# Editing a minibinder against ferric uptake regulation protein

The target is ferric uptake regulation protein.

Target sequence: MSVALNKSKQLLFIKARTFCEEKGARFTPLRARIYEILLQEDSSIGAYDLLDKLKLIEDSAKPPTVYRALDFFLELGLVHKVESTNTFKACHHFGCSHPVQFLICDACGDVQEISSEGVEETLELQARQNNFQIISQTIEAHGICQKCQVNNRDS

Starting binder sequence: PSERERRGRELLRAGQITDDELLPMEREHYRVLVEKARRGELSPRDREAYEVFRLMRALYAARRAAQQ

The two are predicted to dock like this:
Amino acid sequence: MSVALNKSKQLLFIKARTFCEEKGARFTPLRARIYEILLQEDSSIGAYDLLDKLKLIEDSAKPPTVYRALDFFLELGLVHKVESTNTFKACHHFGCSHPVQFLICDACGDVQEISSEGVEETLELQARQNNFQIISQTIEAHGICQKCQVNNRDS
Amino acid sequence: PSERERRGRELLRAGQITDDELLPMEREHYRVLVEKARRGELSPRDREAYEVFRLMRALYAARRAAQQ
């Protein structure tokens, strides 16, 4: 079964493969297949749902199959974990130094990755003023997306 | 050895799992599954994951014991 990717997602897949090769990391056929499924998702996906999709083309896949691939992608920054929903999303900006920022719709579950200038700098300034060393950071904002706002107005 | 133990060894040889330890994500999921099992609340999906993680833990423990 072939995973259909639009042109921009195909370019991202090729970029990810090249990125792995440059890092000396093995982009195995199994990892490539799992990454394609992640790219096909327009939002984020949980580990069980990812496994279900993978089983359609790899019926021997088990939970560790997915977790081992996710661990590989997370380490390289190719995928991000959405902590508040315990889901995973392919990074569209991998190789960049910007922190990961998500807008999460509580009505439909849509997750958008965004990058805003200055948010990281502001937090780092505050941390320094409080003698706090930031080791990692992510920002998740919950709200209602434009689509859901329109639907809510009709009631 | 059980069929699940044979399948676990096959996954290891195929490189789908490692021979070290459960990953942090796997360990956390297993901890949740153990608690659900104690309460009798395992769904069919949960039961599959629970049994696979139990097999992996057994394999890792046996390998560590054999290295002495």
């Amino acid at each position: 079964m072939s995973v259909a990717l639009n042109k921009s997602k195909q370019l991202l897949f090729i970029k990810a493969r090249t990125f792995c090769e440059e890092k000396g990391a093995r982009f195995t056929p199994l990892r490539a297949r799992i990454y394609e499924i992640l790219l096909q998702e327009d939002s984020s996906i949980g580990a069980y749902d990812l496994l279900d999709k993978l089983k359609l083309i790899e019926d021997s896949a088990k939970p560790p199959t997915v977790y081992r691939a996710l661990d590989f992608f997370l380490e390289l920054g190719l995928v991000h974990k959405v902590e508040s929903t315990n889901t995973f999303k392919a990074c569209h900006h991998f190789g960049c130094s910007h922190p990961v920022q998500f807008l999460i719709c509580d009505a439909c579950g849509d997750v958008q990755e965004i990058s805003s200038e200055g948010v990281e700098e502001t937090l780092e300034l505050q941390a320094r003023q409080n003698n706090f060393q930031i080791i990692s950071q992510t920002i998740e904002a919950h709200g209602i997306c434009q689509k859901c706002q329109v639907n809510n107005r009709d009631s | 050895p059980s069929e699940r133990e044979r399948r676990g060894r096959e996954l290891l040889r195929a490189g789908q799992i490692t021979d070290d330890e459960l990953l942090p994500m796997e360990r956390e999921h297993y901890r949740v599954l153990v608690e659900k099992a104690r309460r009798g609340e395992l769904s069919p999906r949960d039961r599959e994951a629970y049994e696979v993680f139990r097999l992996m833990r057994a394999l890792y423990a046996a390998r560590r014991a054999a290295q002495q």

All structures here are models, and every effect on binding is estimated from them without experimental testing.

## Helix 3 charges and the contacts around target Y67

Design 1 makes E21F/E48W in the starting binder, which serves as the parent. Binder E21, in a loop, only grazes target R68, while E48 on helix 3 forms salt bridges with target K55 and K62. With these edits, the binder is predicted to hold the target far more loosely. The model cannot place it reliably. Removing acidic residues beside basic target side chains may be costly, but the two effects cannot be separated.

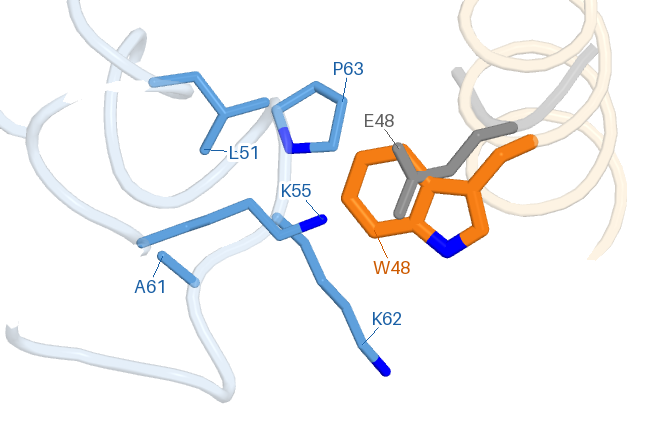
E48W beside target L51, K55, K62 and P63, with the old side chain gray, the new one orange and target residues blue. These views use one predicted model apiece and draw its polar contacts as dashes; some don't hold up in repeat predictions, and the text doesn't count them.

Design 2 makes M25R on helix 2, where the methionine nestles against target Y67, L70, D71, L74 and F88. The M25R variant is expected to bind far less strongly. No dependable binding arrangement emerges. This patch is mostly hydrophobic and probably accommodates a charged arginine poorly, even with target D71 nearby.

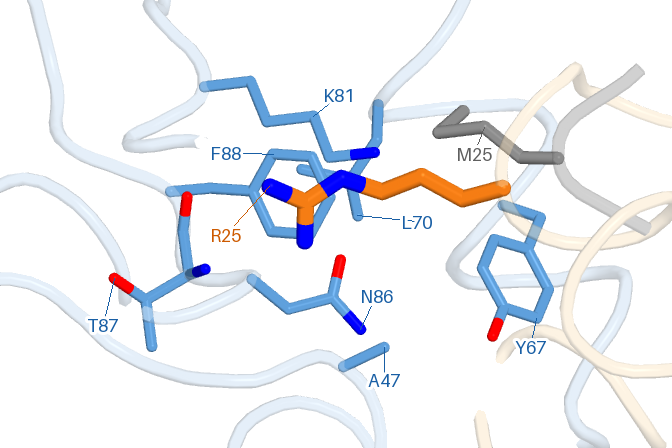
M25R laid onto the parent's pose, near target Y67, L70, K81 and F88.

Design 3 makes R7N/E48W. Binder R7 on helix 1 has no lasting target contact, and E48 pairs with target K55 and K62. Relative to the parent, the edits make the predicted interaction weaker. N7 is also out of contact, and W48 lies against target L51, K62 and P63. Binder R45 loses its salt bridge to target D49, and binder A49 loses touch with target P63. E48W is the likelier cause, since its new packing may not repay the lost charge pairs, though it is not tested alone.

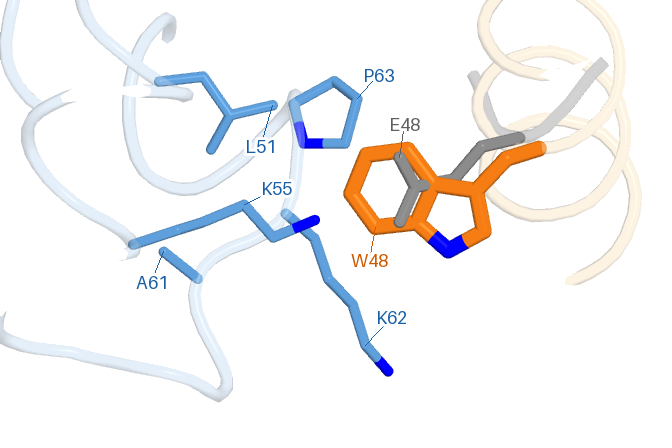
E48W among target L51, K55, A61, K62 and P63.

Design 4 makes L23P/E26Y. Binder loop residue L23 rests on target Y67, R68 and D71, and E26 on helix 2 touches target Y67 and forms a salt bridge with R68. This binder is predicted to attach far more loosely, and its position on the target is uncertain. Proline may distort the loop, and tyrosine cannot keep the salt bridge, so either edit could be responsible.

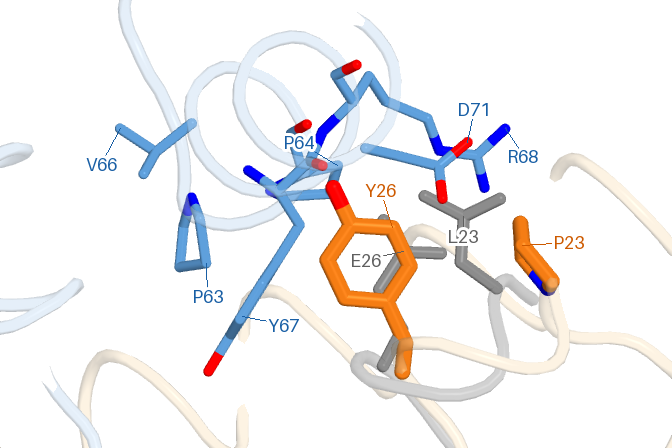
L23P and E26Y laid onto the parent's pose, near target Y67, R68 and D71.

Design 5 makes I17K/F53L. Binder I17, in the loop, brushes target R68, and F53 on helix 3 sits against target Y67. The variant probably binds far less strongly, according to the model, which finds no convincing complex. Lysine could be repelled by target R68, and leucine could give up useful aromatic packing.

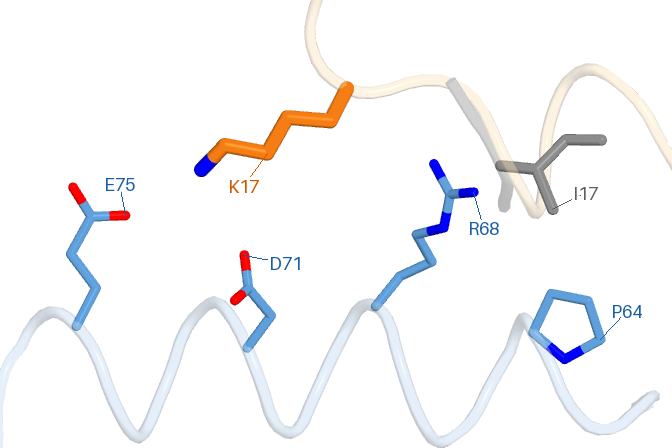
I17K laid onto the parent's pose, near target P64, R68 and D71.

Design 6 makes R45W on helix 3. The arginine lies along target Y48 and forms salt bridges with target D49 and D52. Relative to the parent, R45W makes the computed interaction far weaker. The new contacts cannot be read reliably, but tryptophan has no charge to offer the aspartates, which plausibly matters. The starting binder remains the parent.

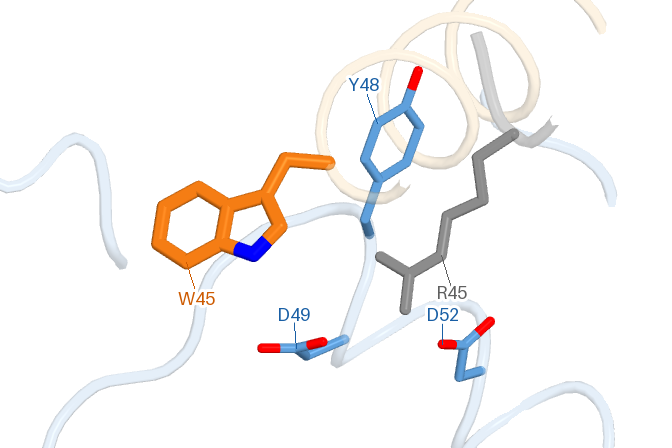
R45W laid onto the parent's pose, beside target Y48, D49 and D52.

## Loop position 16 and the start of helix 3

Design 7 makes Q16Y/D46E. Binder Q16, in the loop, hydrogen-bonds to target T65, and D46 on helix 3 hydrogen-bonds to target Y48. With this pair, the binder is predicted to hold the target far more tightly. Y16 spreads across target E58, S60 and A61, hydrogen-bonds to E58, and reaches T65 through backbone hydrogen bonds. E46 makes no persistent contact. Elsewhere, binder T18 meets target R68, binder Y60 loses its hydrogen bond to that arginine, and binder R45 loses its bridge to target D49. The tyrosine's wider footprint is a plausible explanation, although neither edit is isolated here. Both are carried forward in the new parent.

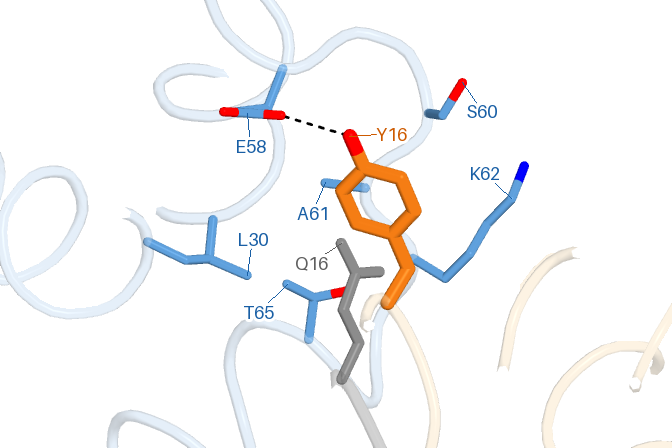
Q16Y beside target E58, S60, A61, K62 and T65.

Design 8 makes R45Q. In this parent, R45 rests on target Y48, hydrogen-bonds to its backbone and pairs with target D52. The R45Q variant is expected to bind far less strongly, and it has no well-defined placement. Glutamine is polar but neutral, so this parent seems to depend on the charge or reach of arginine.

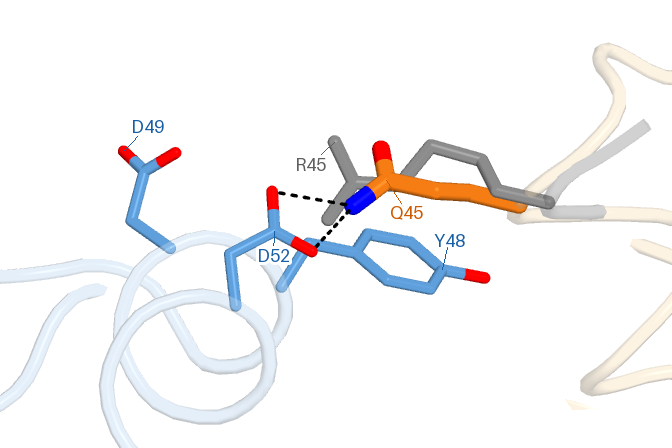
R45Q beside target Y48, D49 and D52.

Design 9 makes A49F on helix 3, where the alanine touches only target P63. Relative to the parent, A49F makes the predicted interaction stronger. F49 fits against target A47, Y48, L51, P63 and Y67, probably filling a largely nonpolar space that a methyl group leaves open. Binder M25 gains contact with target L70, binder E46 meets target Y48, and binder R45 recovers its bridge to target D49. In exchange, binder L11 leaves target K62 and binder Y16 leaves target E58. The parent is now Q16Y/D46E/A49F.

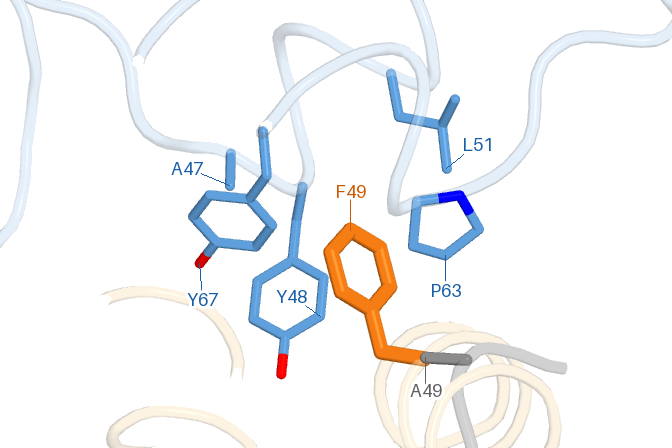
A49F among target A47, Y48, L51, P63 and Y67.

## Helix 2 and the loop before it

Design 10 makes L23F/E46R. Binder L23 leans on target R68 and D71, and binder E46 on target Y48. The edited binder is predicted to attach far more loosely, with no trustworthy bound structure. Phenylalanine may crowd the loop, or a new positive charge beside binder R45 may disturb helix 3.

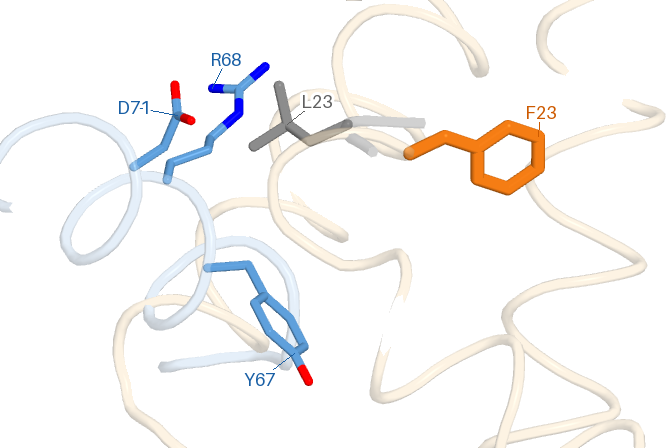
L23F laid onto the parent's pose, near target Y67, R68 and D71.

Design 11 makes A14T/H29L. Binder A14 on helix 1 has no stable contact, whereas H29 on helix 2 sits against target Y48 and Y67 and hydrogen-bonds to both. By the model's estimate, this variant binds far less strongly, and its placement is unresolved. Leucine's side chain cannot form those hydrogen bonds, making H29L the likelier cause, though A14T may contribute.

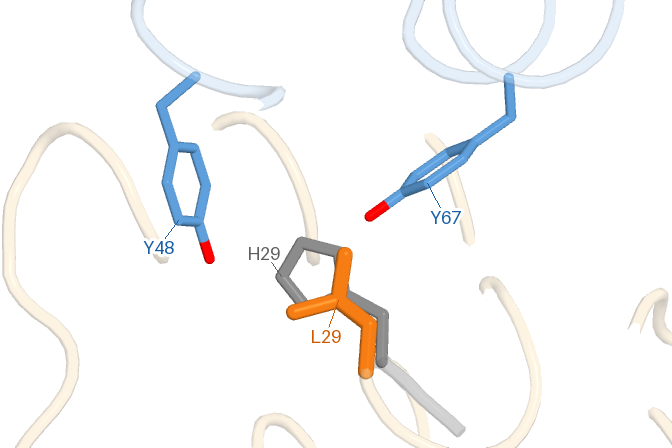
H29L laid onto the parent's pose, beside target Y48 and Y67.

Design 12 makes L23F/H29N, changing the leucine that meets target R68 and D71 and the histidine bonded to target Y48 and Y67. Relative to the parent, the pair makes the modeled interaction far weaker. No reliable contacts can be assigned. Asparagine can hydrogen-bond but may be too short to span the tyrosines. L23F also appears in design 10, so it remains suspect too.

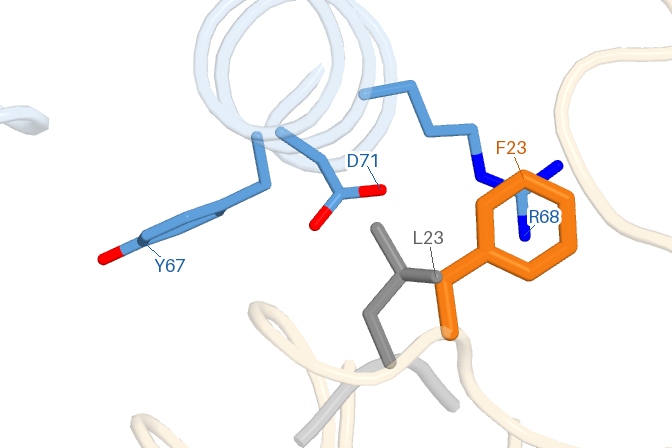
L23F beside target Y67, R68 and D71.

Design 13 makes L33A on helix 2, where the leucine only skims target Y48. With L33A, the binder is predicted to hold the target more loosely. A33 has no lasting contact, binder Y16 leaves target S60, and binder I17 leaves target K62. The original light contact explains little, so leucine may instead support the binder's shape.

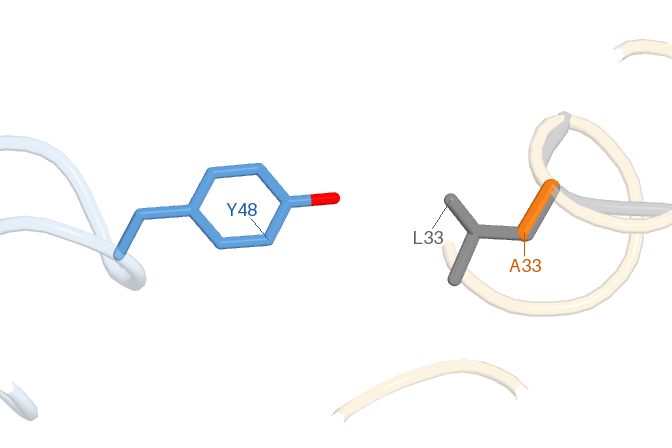
L33A near target Y48.

Design 14 makes Y16Q/M25V. Binder Y16 lies on target S60 and K62, and M25 covers target Y67, L70, D71, L74 and F88. The variant is expected to bind less strongly. The binder shifts, Q16 makes no steady contact, and V25 reaches only target Y67. Binder E28 gains a salt bridge to target K81 but also approaches the like-charged E83, while binder I17 and F53 lose target K62 and P63, respectively. Short, branched valine probably cannot cover the hydrophobic patch, although Y16Q may share the effect.

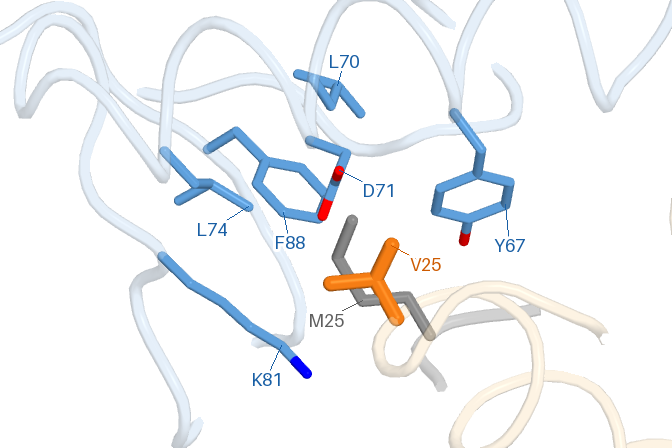
M25V near target Y67, L70, D71, L74 and F88.

Design 15 makes D20H in the loop, where the aspartate forms a salt bridge with target R68. Relative to the parent, the predicted interaction is neither appreciably stronger nor weaker. H20 only brushes that arginine, suggesting that the bridge adds little, perhaps because water competes for the charges. The parent keeps D20.

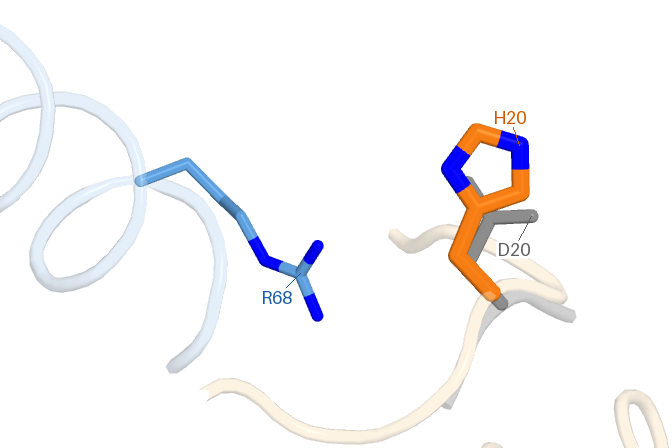
D20H beside target R68.

## Around target Y48, K62 and P64

Design 16 makes Y16Q/R45Q. Binder Y16 touches target S60 and K62, while R45 lies on target Y48 and bridges to D49 and D52. This binder is predicted to hold the target about as tightly as the parent, which is retained. Q16 keeps the tyrosine's contacts, and Q45 stays against target Y48 and hydrogen-bonds to D52. The contrast with design 8 shows how an edit can depend on its background. Binder F49 may now anchor this region well enough to spare the charge, though position 16 differs too.

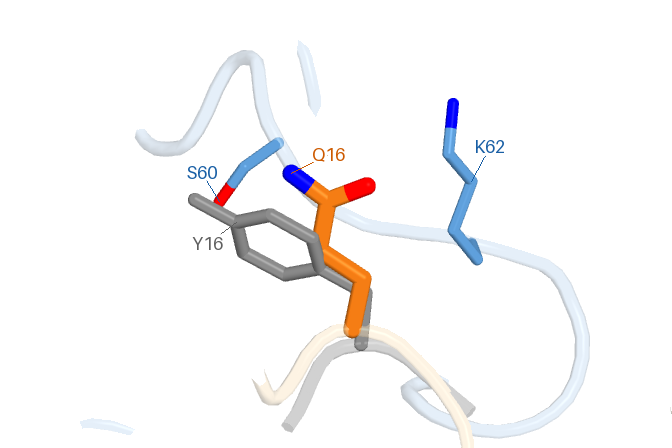
Y16Q beside target S60 and K62.

Design 17 makes H29F, replacing the histidine that both touches and hydrogen-bonds to target Y48 and Y67. The H29F variant is expected to bind far less strongly. F29 still rests against both tyrosines, but the hydrogen bonds are gone. Because this edit stands alone and preserves the packing, it points to histidine's polar ring as the important feature.

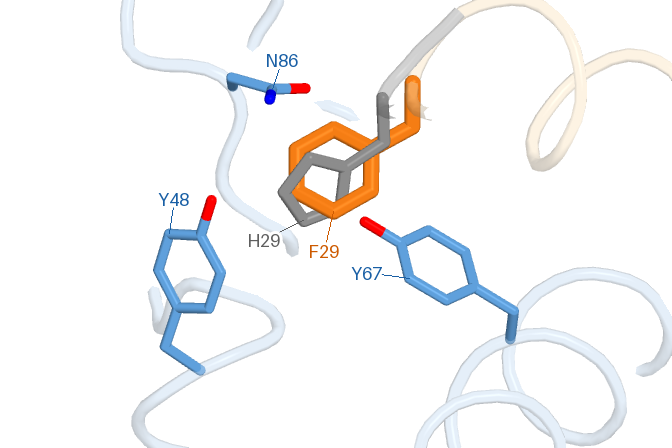
H29F near target Y48, Y67 and N86.

Design 18 makes E46D, restoring the starting residue where glutamate leans on target Y48. Relative to the parent, E46D leaves the computed interaction about as strong. D46 hydrogen-bonds to target Y48, binder R45 bonds to that tyrosine's backbone, and binder L11 regains target K62. Either acidic residue appears to suit this position, and the parent keeps E46.

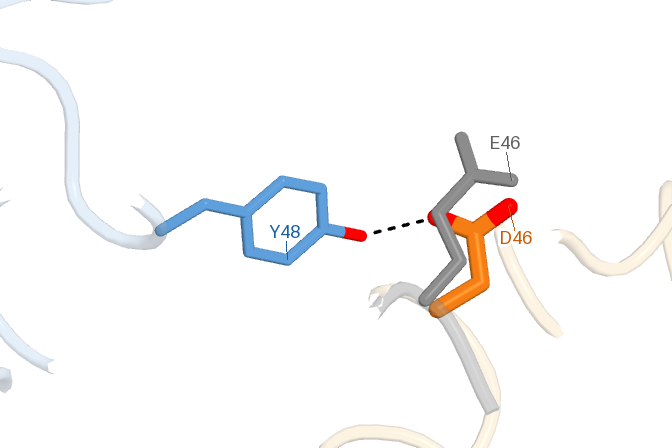
E46D beside target Y48.

Design 19 makes Y16Q/M56I. Binder Y16 contacts target S60 and K62, and M56 on helix 3 rests on target P64. With these edits, predicted binding is much like the parent's, and neither is carried forward. Q16 and I56 keep the same partners, while binder L11 and L23 pick up target K62 and Y67, respectively. Either hydrophobic side chain seems able to cover the proline, and tyrosine at position 16 looks dispensable in this background.

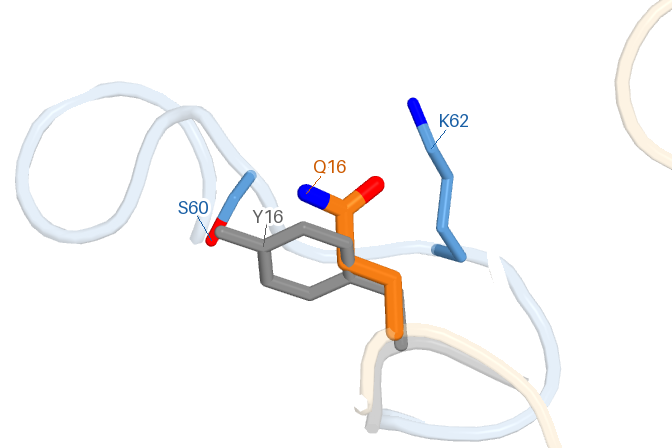
Y16Q near target S60 and K62.

## The whole interface

The best design overall is design 9, Q16Y/D46E/A49F. Its interface is modeled with confidence, and it is predicted to bind far more strongly than the starting binder.

Final binder sequence: PSERERRGRELLRAGYITDDELLPMEREHYRVLVEKARRGELSPREREFYEVFRLMRALYAARRAAQQ

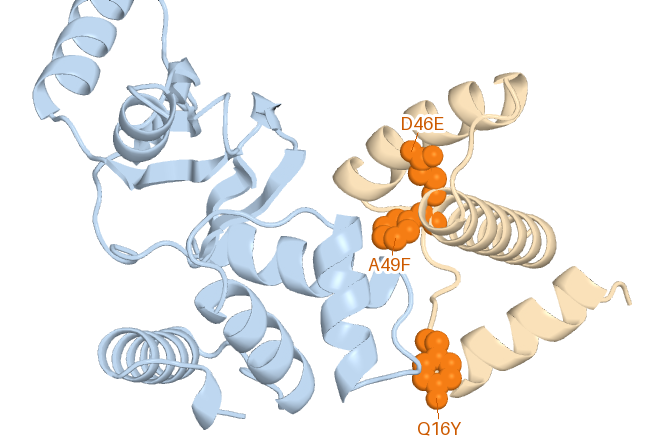
The final complex, with the target pale blue, the binder pale orange and the side chains changed by Q16Y/D46E/A49F as orange spheres.

The predictions favor a binder built around target Y48 and Y67 and the hydrophobic surface beside them. Binder position 49 benefits from phenylalanine, which reaches both tyrosines along with target L51 and P63. Position 29 favors histidine, which adds hydrogen bonds to ring packing. Position 25 suits a long, flexible hydrophobic side chain such as methionine, extending toward target L70, L74 and F88.

Around that center, the models favor arginine at binder position 45, facing target D49 and D52, although glutamine is tolerated alongside F49 and Q16. Binder L33 is worth keeping despite its light contact. Binder L23, E26, E48 and F53 are also prudent to keep, but the evidence for them comes only from paired edits. Positions 16, 20, 46 and 56 show some freedom once F49 is present, even though Q16Y/D46E brings a large predicted gain in the starting binder.

The changes to avoid, by these predictions, are a positive charge or probably a short side chain at position 25, loss of hydrogen bonding at 29, truncation at 33, and tryptophan in place of the charged residue at 45 or, less certainly, 48.